The binder covers a mostly helical face of an addiction module toxin of the RelE/StbE family. Helices and a short connecting loop form most of this surface, with a strand at its edge, and its hydrophobic side chains lie among charged and polar ones.

Target sequence: MSYYNVEMTEKAKKQLLKMDSRTQIFILNYLKNTIEKLENPRSQGKLLRGKYKGSWRYRVGNYRLLATINDKKVLIYVFEIGHRREVYR

Starting nanobody (VHH): EVQLVESGGGLVQPGGSLRLSCAASGFTFGIYIMSWVRQAPGKGLEWVATITPGYNITDYVDSVKGRFTISRDNAKKSLYLQMNSLRAEDTAVYYCARHAKGGNTPDYRGQGTLVTVSS

The two are predicted to dock like this:
């Protein structure tokens, strides 16, 4: 059913666990029901520039998810979750 | 009505293992963050482990890392705690707990199951 699996770094997991339960569930459902169901993992989000050059950004509500996309492993690897008011655009 | 019923506690020697179970009813188990908390004799409640409803993202108090494993089965509405390499300081009543929406603190817990680690 899904084309790419989503995994998270330990940093991203800790960032998620610090959020309230409603936000955690909101983000987890987005990953499962939207991102993992994309035939093309790059059909949503944007390619990052600057510090995270070459990585991908997804947005869900007021949050951003930074990821690397590994086409060989068929894997989206989320390494940062934060509020969109972060330093990067 | 929300019900959480723990089982699997008992008397075990240091270095031994136990597997705790928690049966949930009266709510949609699969959408809640769940945790284990414990209370040693004469002490306050201590958070032990947490697991998310999706992706099974887990976290543990430092004293149990590498020894305890939290897991869940959403189809069976069950939460588990595999406890290995048990120590005397793990002696406590262990509670299954559901996290409140809008916070990271439990809103319901069961009656608990006693784990005693003693030679």
């Amino acid at each position: 059913m899904s084309y790419y699996n989503v995994e998270m770094t330990e940093k991203a997991k800790k960032q998620l666990l610090k959020m309230d339960s409603r936000t955690q569930i909101f983000i987890l459902n987005y990953l499962k029901n939207t991102i993992e169901k994309l035939e093309n993992p790059r059909s949503q989000g944007k390619l990052l520039r600057g510090k995270y050059k070459g990585s991908w950004r997804y947005r869900v509500g007021n949050y951003r998810l930074l990821a690397t996309i590994n086409d060989k492993k068929v894997l989206i690897y989320v390494f940062e979750i934060g509020h969109r008011r972060e330093v990067y655009r | 009505e929300v019900q959480l019923v723990e089982s699997g506690g008992g008397l075990v020697q240091p270095g031994g293992s136990l597997r705790l179970s928690c049966a949930a009813s009266g709510f949609t188990f699969g959408i809640y963050i769940m945790s284990w908390v414990r209370q040693a004799p004469g002490k306050g409640l201590e958070w032990v482990a947490t697991i998310t409803p999706g992706y099974n993202i887990t976290d543990y108090v430092d004293s149990v890392k590498g020894r305890f494993t939290i897991s869940r089965d959403n189809a069976k509405k069950s939460l588990y705690l595999q406890m290995n390499s048990l120590r005397a300081e793990d002696t406590a009543v262990y509670y299954c707990a559901r996290h409140a929406k809008g916070g990271n603190t439990p809103d319901y817990r069961g009656q608990g199951t006693l784990v005693t680690v003693s030679s």

All structures and effects on binding described here come from computed models of the complex, not from measurement. Numbering is sequential along each chain and follows no antibody scheme.

At the start, the binder's CDR2 lays Thr52, Tyr55, Ile57 and Asp59 against a patch that includes target Leu17, Leu28 and Leu31, while CDR1 and CDR3 meet target Ser21. Each variant is made from, and compared with, the best design so far, called the parent.

Gly103Val puts a branched side chain on a CDR3 glycine whose backbone hydrogen-bonds to target Ser21. The variant ranks worse. The model cannot place it on the target with confidence, perhaps because the loop needs glycine's small size or flexibility.

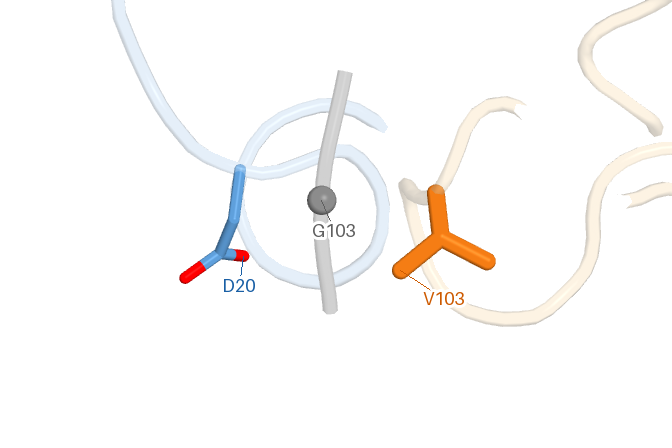
Gly103Val is shown near target Asp20, with the old residue in gray, the new one in orange and the target in blue. In every panel, a dashed line is a polar contact in that particular model; some don't hold up in repeat predictions, and the text doesn't count them.

Gly103Tyr places an aromatic ring at the same contact with target Ser21. It also comes out behind in the prediction. Again no reliable arrangement emerges, suggesting that the difficulty goes beyond valine's branching.

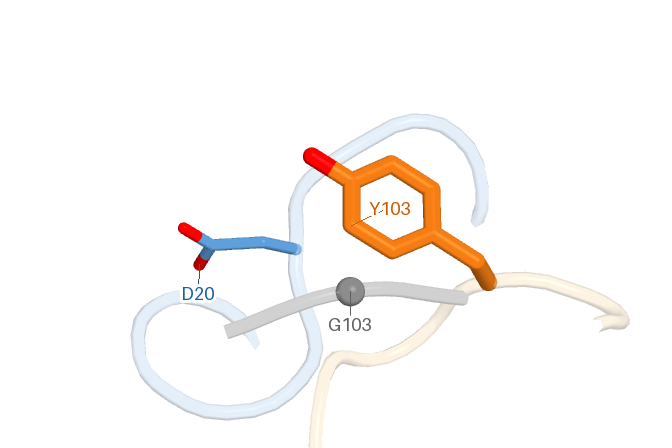
Gly103Tyr is overlaid on the parent's pose, near target Asp20.

Ile33Val shortens a CDR1 side chain that rests against target Ser21 and Gln24. This variant ranks better and becomes the parent. Val33 retains only the Ser21 contact, while binder Asp59 gains a salt bridge to target Lys14 and framework Lys65 comes near that same positive charge. The smaller residue may let the binder settle differently.

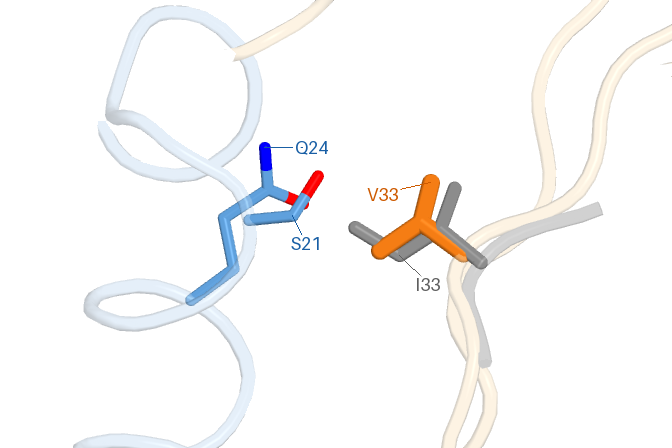
Ile33Val is shown with target Ser21 and Gln24.

Ala100Asn and Gly103Lys together alter CDR3 residues whose backbones hydrogen-bond to target Ser21. The variant is less likely to bind, by the model. Asn100 only grazes the serine, and Lys103 keeps a hydrogen bond to it but loses the backbone-to-backbone pairing. Those losses may matter, though either substitution could be responsible.

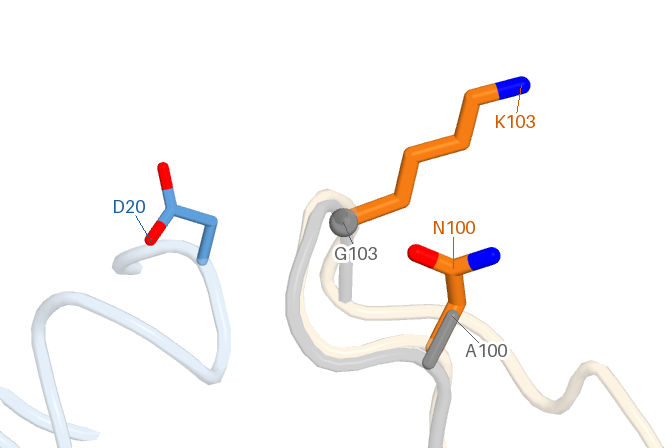
Gly103Lys and Ala100Asn appear with target Asp20.

Ile31Val trims a CDR1 residue that just brushes target Ile25. The ranking is essentially unchanged, and the parent stays. Valine is equally peripheral, and binder Tyr55 loses its hydrogen bond to the target Leu31 backbone at no evident cost.

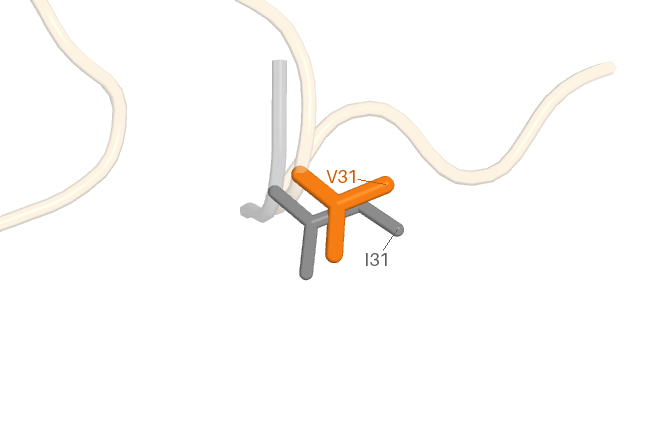
Ile31Val is shown with no target residue close enough to draw.

Gly102Gln adds a polar side chain where CDR3 skims target Asp20 and Arg22. It is predicted to be tolerated, without gain, and is not kept. Gln102 makes only faint contact with Arg22, so this position seems to have room to spare.

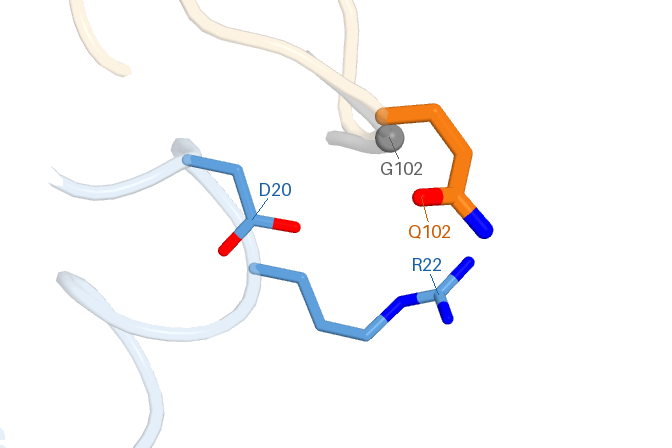
Gly102Gln is shown with target Asp20 and Arg22.

Ile31Asp puts a negative charge at CDR1's marginal contact with target Ile25. It comes out ahead in the prediction and is carried forward with Val33. The contacts do not explain why: Asp31 hardly reaches the target, and binder Tyr55 loses its bond to the target Leu31 backbone. Longer-range attraction to this basic surface is one possibility.

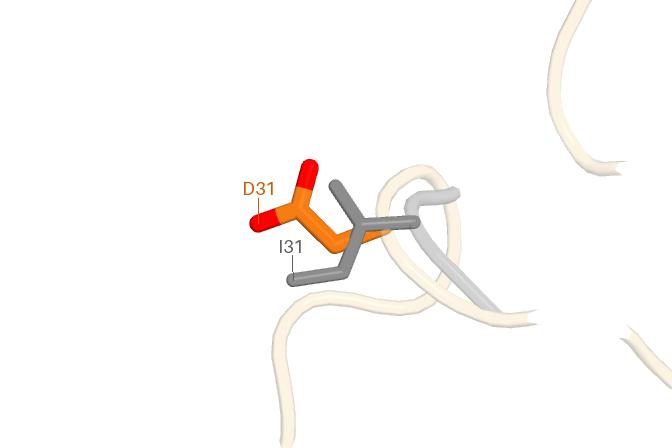
Ile31Asp is shown with no target residue within drawing distance.

Gly54Ile adds a hydrophobic side chain to CDR2, where glycine makes only glancing contact with target Leu28. The variant ranks far lower and is not kept. Its placement on the target is too uncertain for contacts to supply a reason.

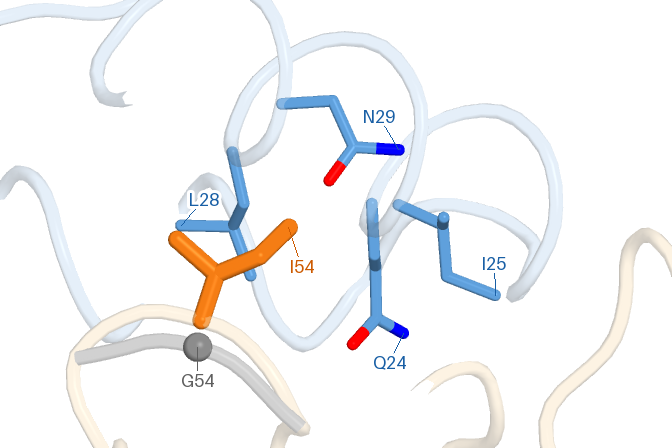
Gly54Ile is overlaid on the parent's pose, beside target Gln24, Ile25, Leu28 and Asn29.

Asp59Ala removes a CDR2 carboxylate from a side chain that, in this parent, leans on target Leu17. The variant ranks about level, and Asp59 stays. Alanine scarcely reaches the leucine, which suggests that this packing contributes little.

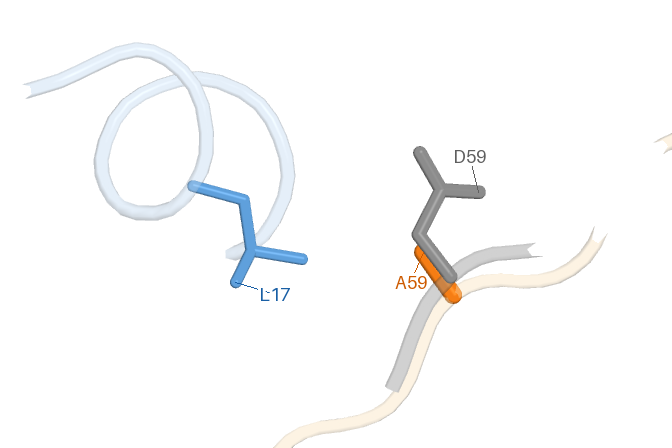
Asp59Ala appears beside target Leu17.

Gly54Ile and Lys101Leu change CDR2 and CDR3 at once. The glycine lies at the fringe of target Leu28, while the lysine rests on target Arg22 and pairs with it backbone to backbone. The variant ranks far higher, and both substitutions join the parent. Ile54 now fits against target Leu28, Asn29 and Lys32, and Leu101 keeps the backbone bond without the side-chain contact. Elsewhere, binder Tyr55 regains its bond to target Leu31, binder Ile57 reaches target Leu16, and binder Asp59 leaves target Leu17.

Removing a positive charge beside the arginine may permit a fit in which isoleucine can cover the helix. Gly54Ile alone ranks far lower and Lys101Leu is not tried alone, so the gain belongs to the pair.

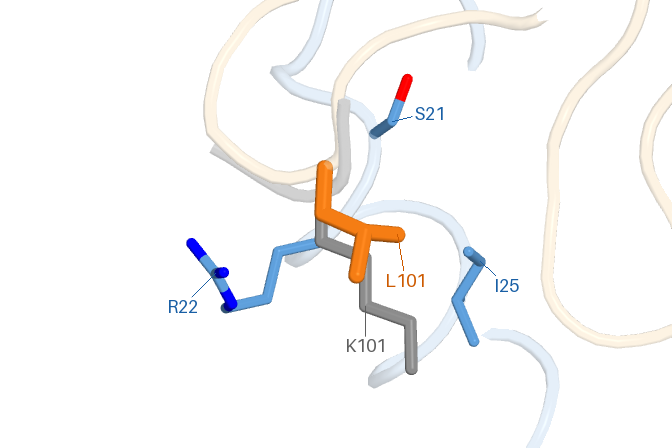
Lys101Leu is shown with target Ser21, Arg22 and Ile25.

Leu101Val and Asn104Thr bring beta-branched residues into CDR3. The leucine pairs with the backbone of target Arg22, and the asparagine hydrogen-bonds to target Gln24 and the Leu17 backbone. Together they are predicted to be damaging. Val101 keeps its pairing, packs against Arg22 and adds a backbone bond to target Ser21, but Thr104 merely skirts target Lys18, Met19 and Asp20. Losing the amide's bonds is a plausible cause, although no variant isolates it.

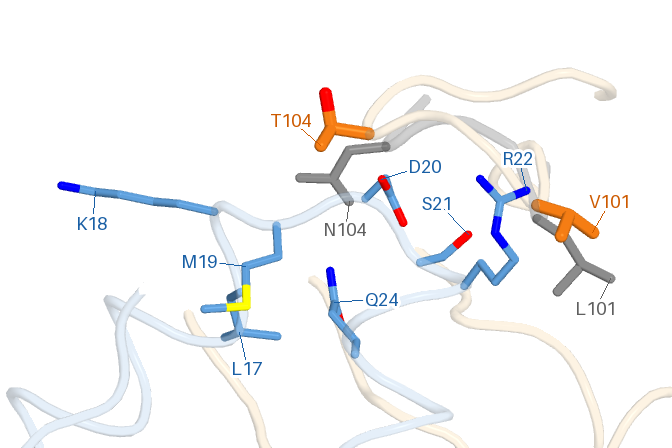
Asn104Thr and Leu101Val are shown with target Leu17 through Arg22, and Gln24.

Gly102Arg sets a long, positive side chain at the light contact with target Asp20 and Arg22. The ranking hardly moves, and the parent stays. Arg102 lies near the like charge of Arg22, and binder Tyr55 loses touch with target Val6. Exposure to solvent may soften the repulsion.

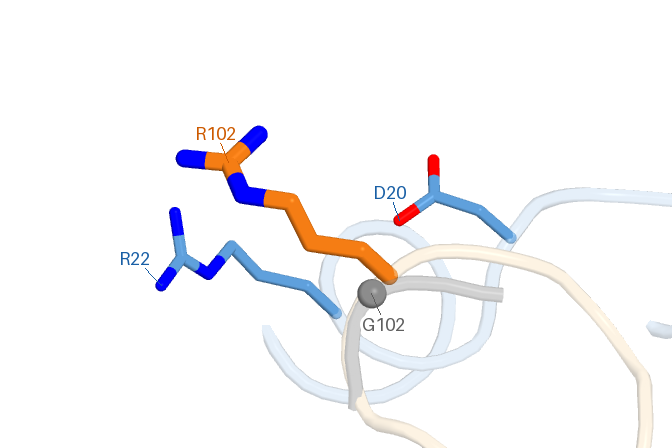
Gly102Arg appears with target Asp20 and Arg22.

Thr52Trp and Leu101Glu enlarge a CDR2 residue lying against target Leu28 and add a charge where CDR3 pairs with the target Arg22 backbone. By the model, this variant is far less likely to bind. No dependable complex results. Tryptophan may be too bulky for threonine's space, but the glutamate cannot be ruled out.

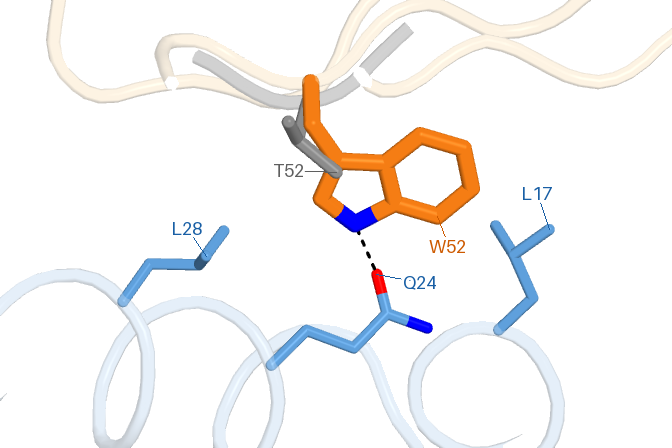
Thr52Trp is shown with target Leu17, Gln24 and Leu28.

Thr58Asp adds a negative charge to a CDR2 position that only grazes target Leu17. It comes out even with the parent and is not carried forward. Aspartate is just as marginal, so it probably has little to interact with.

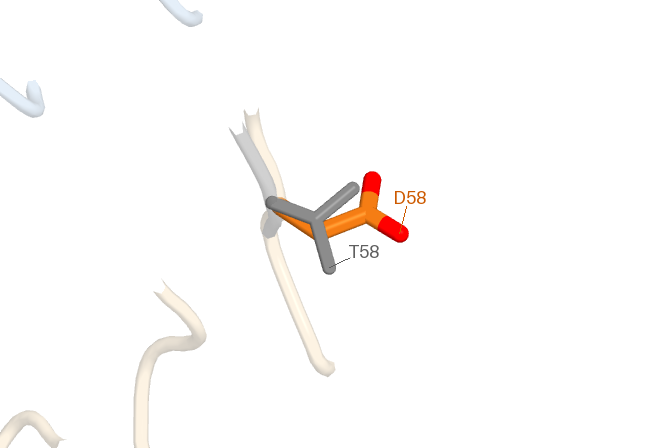
Thr58Asp is shown with no target residue near enough to include.

Asp31Trp and Gly103Thr replace the aspartate at the edge of target Ile25 and the glycine bonded to target Ser21. The variant comes out behind. Trp31 remains peripheral and Thr103 preserves glycine's backbone bonds, so the contacts offer no explanation. Either the lost charge or strain in CDR3 could contribute.

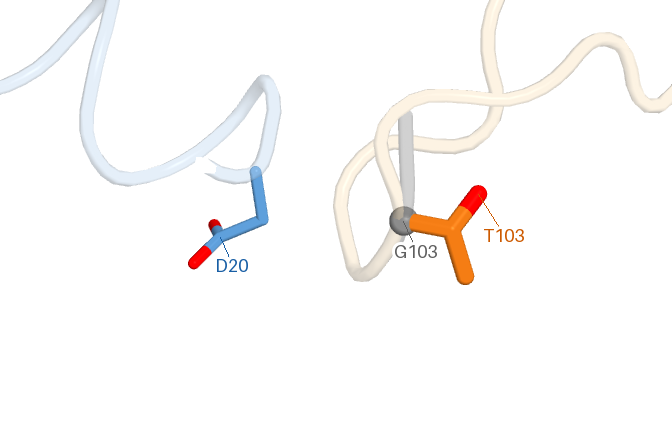
Gly103Thr is shown near target Asp20.

Tyr55Phe removes the hydroxyl from a CDR2 ring that sits among target Val6, Leu28, Leu31, Lys32 and Glu36. The tyrosine also hydrogen-bonds to Glu36 and the backbones of Leu31 and Lys32. The substitution is predicted to be tolerated, with no advantage, and Tyr55 stays. Phenylalanine keeps all the packing and none of those bonds, implying that the ring's fit matters most.

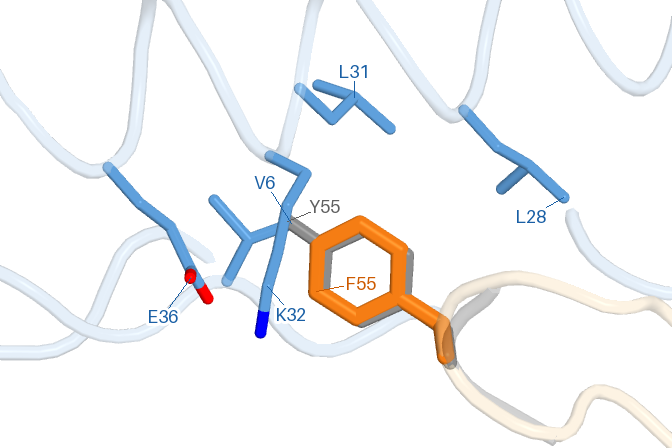
Tyr55Phe is shown among target Val6, Leu28, Leu31, Lys32 and Glu36.

Gly103Ile places a branched hydrophobic residue where the CDR3 backbone bonds to target Ser21. This variant ranks lower. Ile103 holds on to a hydrogen bond with the serine but gives up the backbone-to-backbone pairing, consistent with a loop shape that glycine adopts most easily.

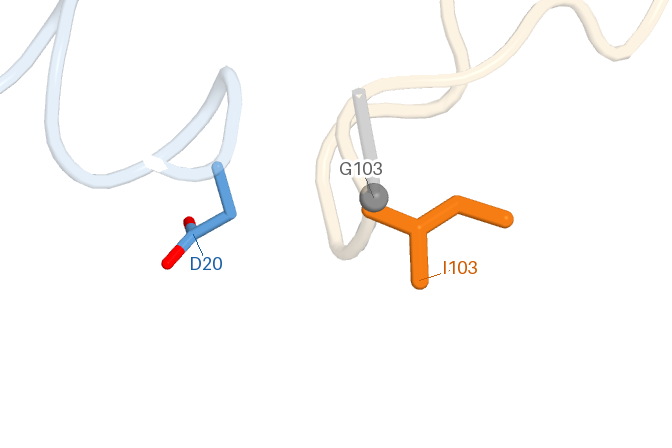
Gly103Ile appears near target Asp20.

Gly102Glu brings an acid to the position that brushes target Asp20 and Arg22. It ranks about the same, so the parent is unchanged. Glu102 forms a salt bridge with Arg22, while binder Gly103 loses a backbone bond to target Ser21. These effects may cancel, or an exposed salt bridge may be worth little.

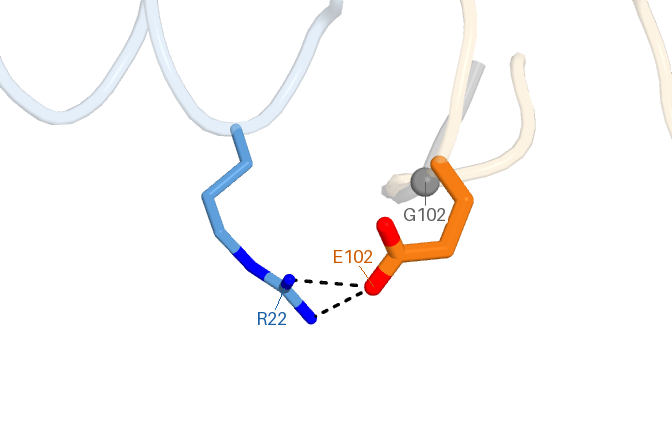
Gly102Glu is shown with target Arg22.

Tyr55Trp enlarges the ring that nestles among target Val6, Leu28, Leu31, Lys32 and Glu36 and hydrogen-bonds along that helix. The prediction puts it behind the parent. Tryptophan loses the hydrogen bonds and the contact with Leu28. Since phenylalanine gives up the same bonds without penalty, poorer fit is the likelier cause.

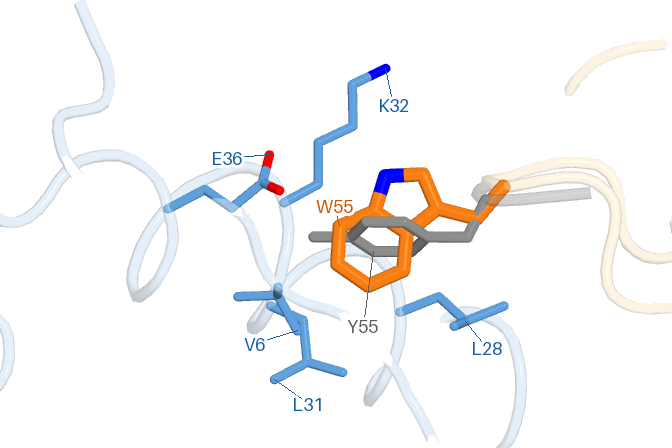
Tyr55Trp is shown among target Val6, Leu28, Leu31, Lys32 and Glu36.

The best design overall carries Ile31Asp, Ile33Val, Gly54Ile and Lys101Leu. It ranks far higher than the start, and its interface is predicted with confidence.

Final nanobody: EVQLVESGGGLVQPGGSLRLSCAASGFTFGDYVMSWVRQAPGKGLEWVATITPIYNITDYVDSVKGRFTISRDNAKKSLYLQMNSLRAEDTAVYYCARHALGGNTPDYRGQGTLVTVSS

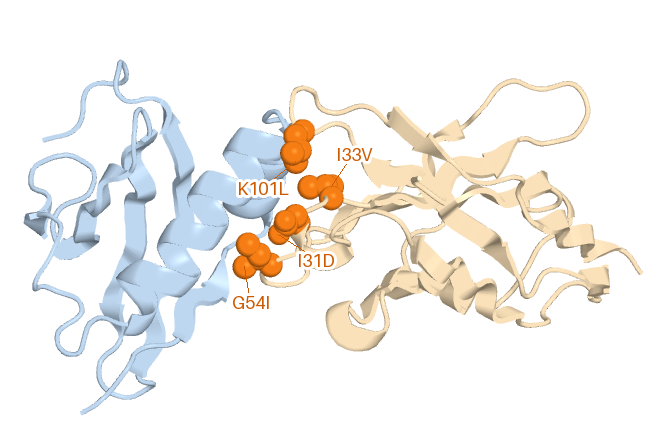
The final complex is shown with the target in pale blue, the binder in pale orange and the side chains that differ from the start as orange spheres.

Against this target, the predictions favor a largely hydrophobic CDR2 covering the patch around target Leu28. Binder Thr52, Pro53, Ile54 and Ile57 supply the packing, along with a tyrosine or phenylalanine at 55. Ile54 is favored in combination with Leu101 and strongly disfavored alongside Lys101. In CDR1, valine at 33 and aspartate at 31 both rank above isoleucine.

In CDR3, the predictions favor backbone hydrogen bonds from binder positions 100, 101 and 103 to target Ser21 and Arg22, with glycine at 103 and probably asparagine at 104. Binder positions 58, 59 and 102 accept the substitutions tried but gain nothing from them. The changes to avoid are a side chain at 103 and tryptophan at 55. Tryptophan at 31 or 52, asparagine at 100, valine or glutamate at 101 and threonine at 104 also call for caution, although each appears only in a pair.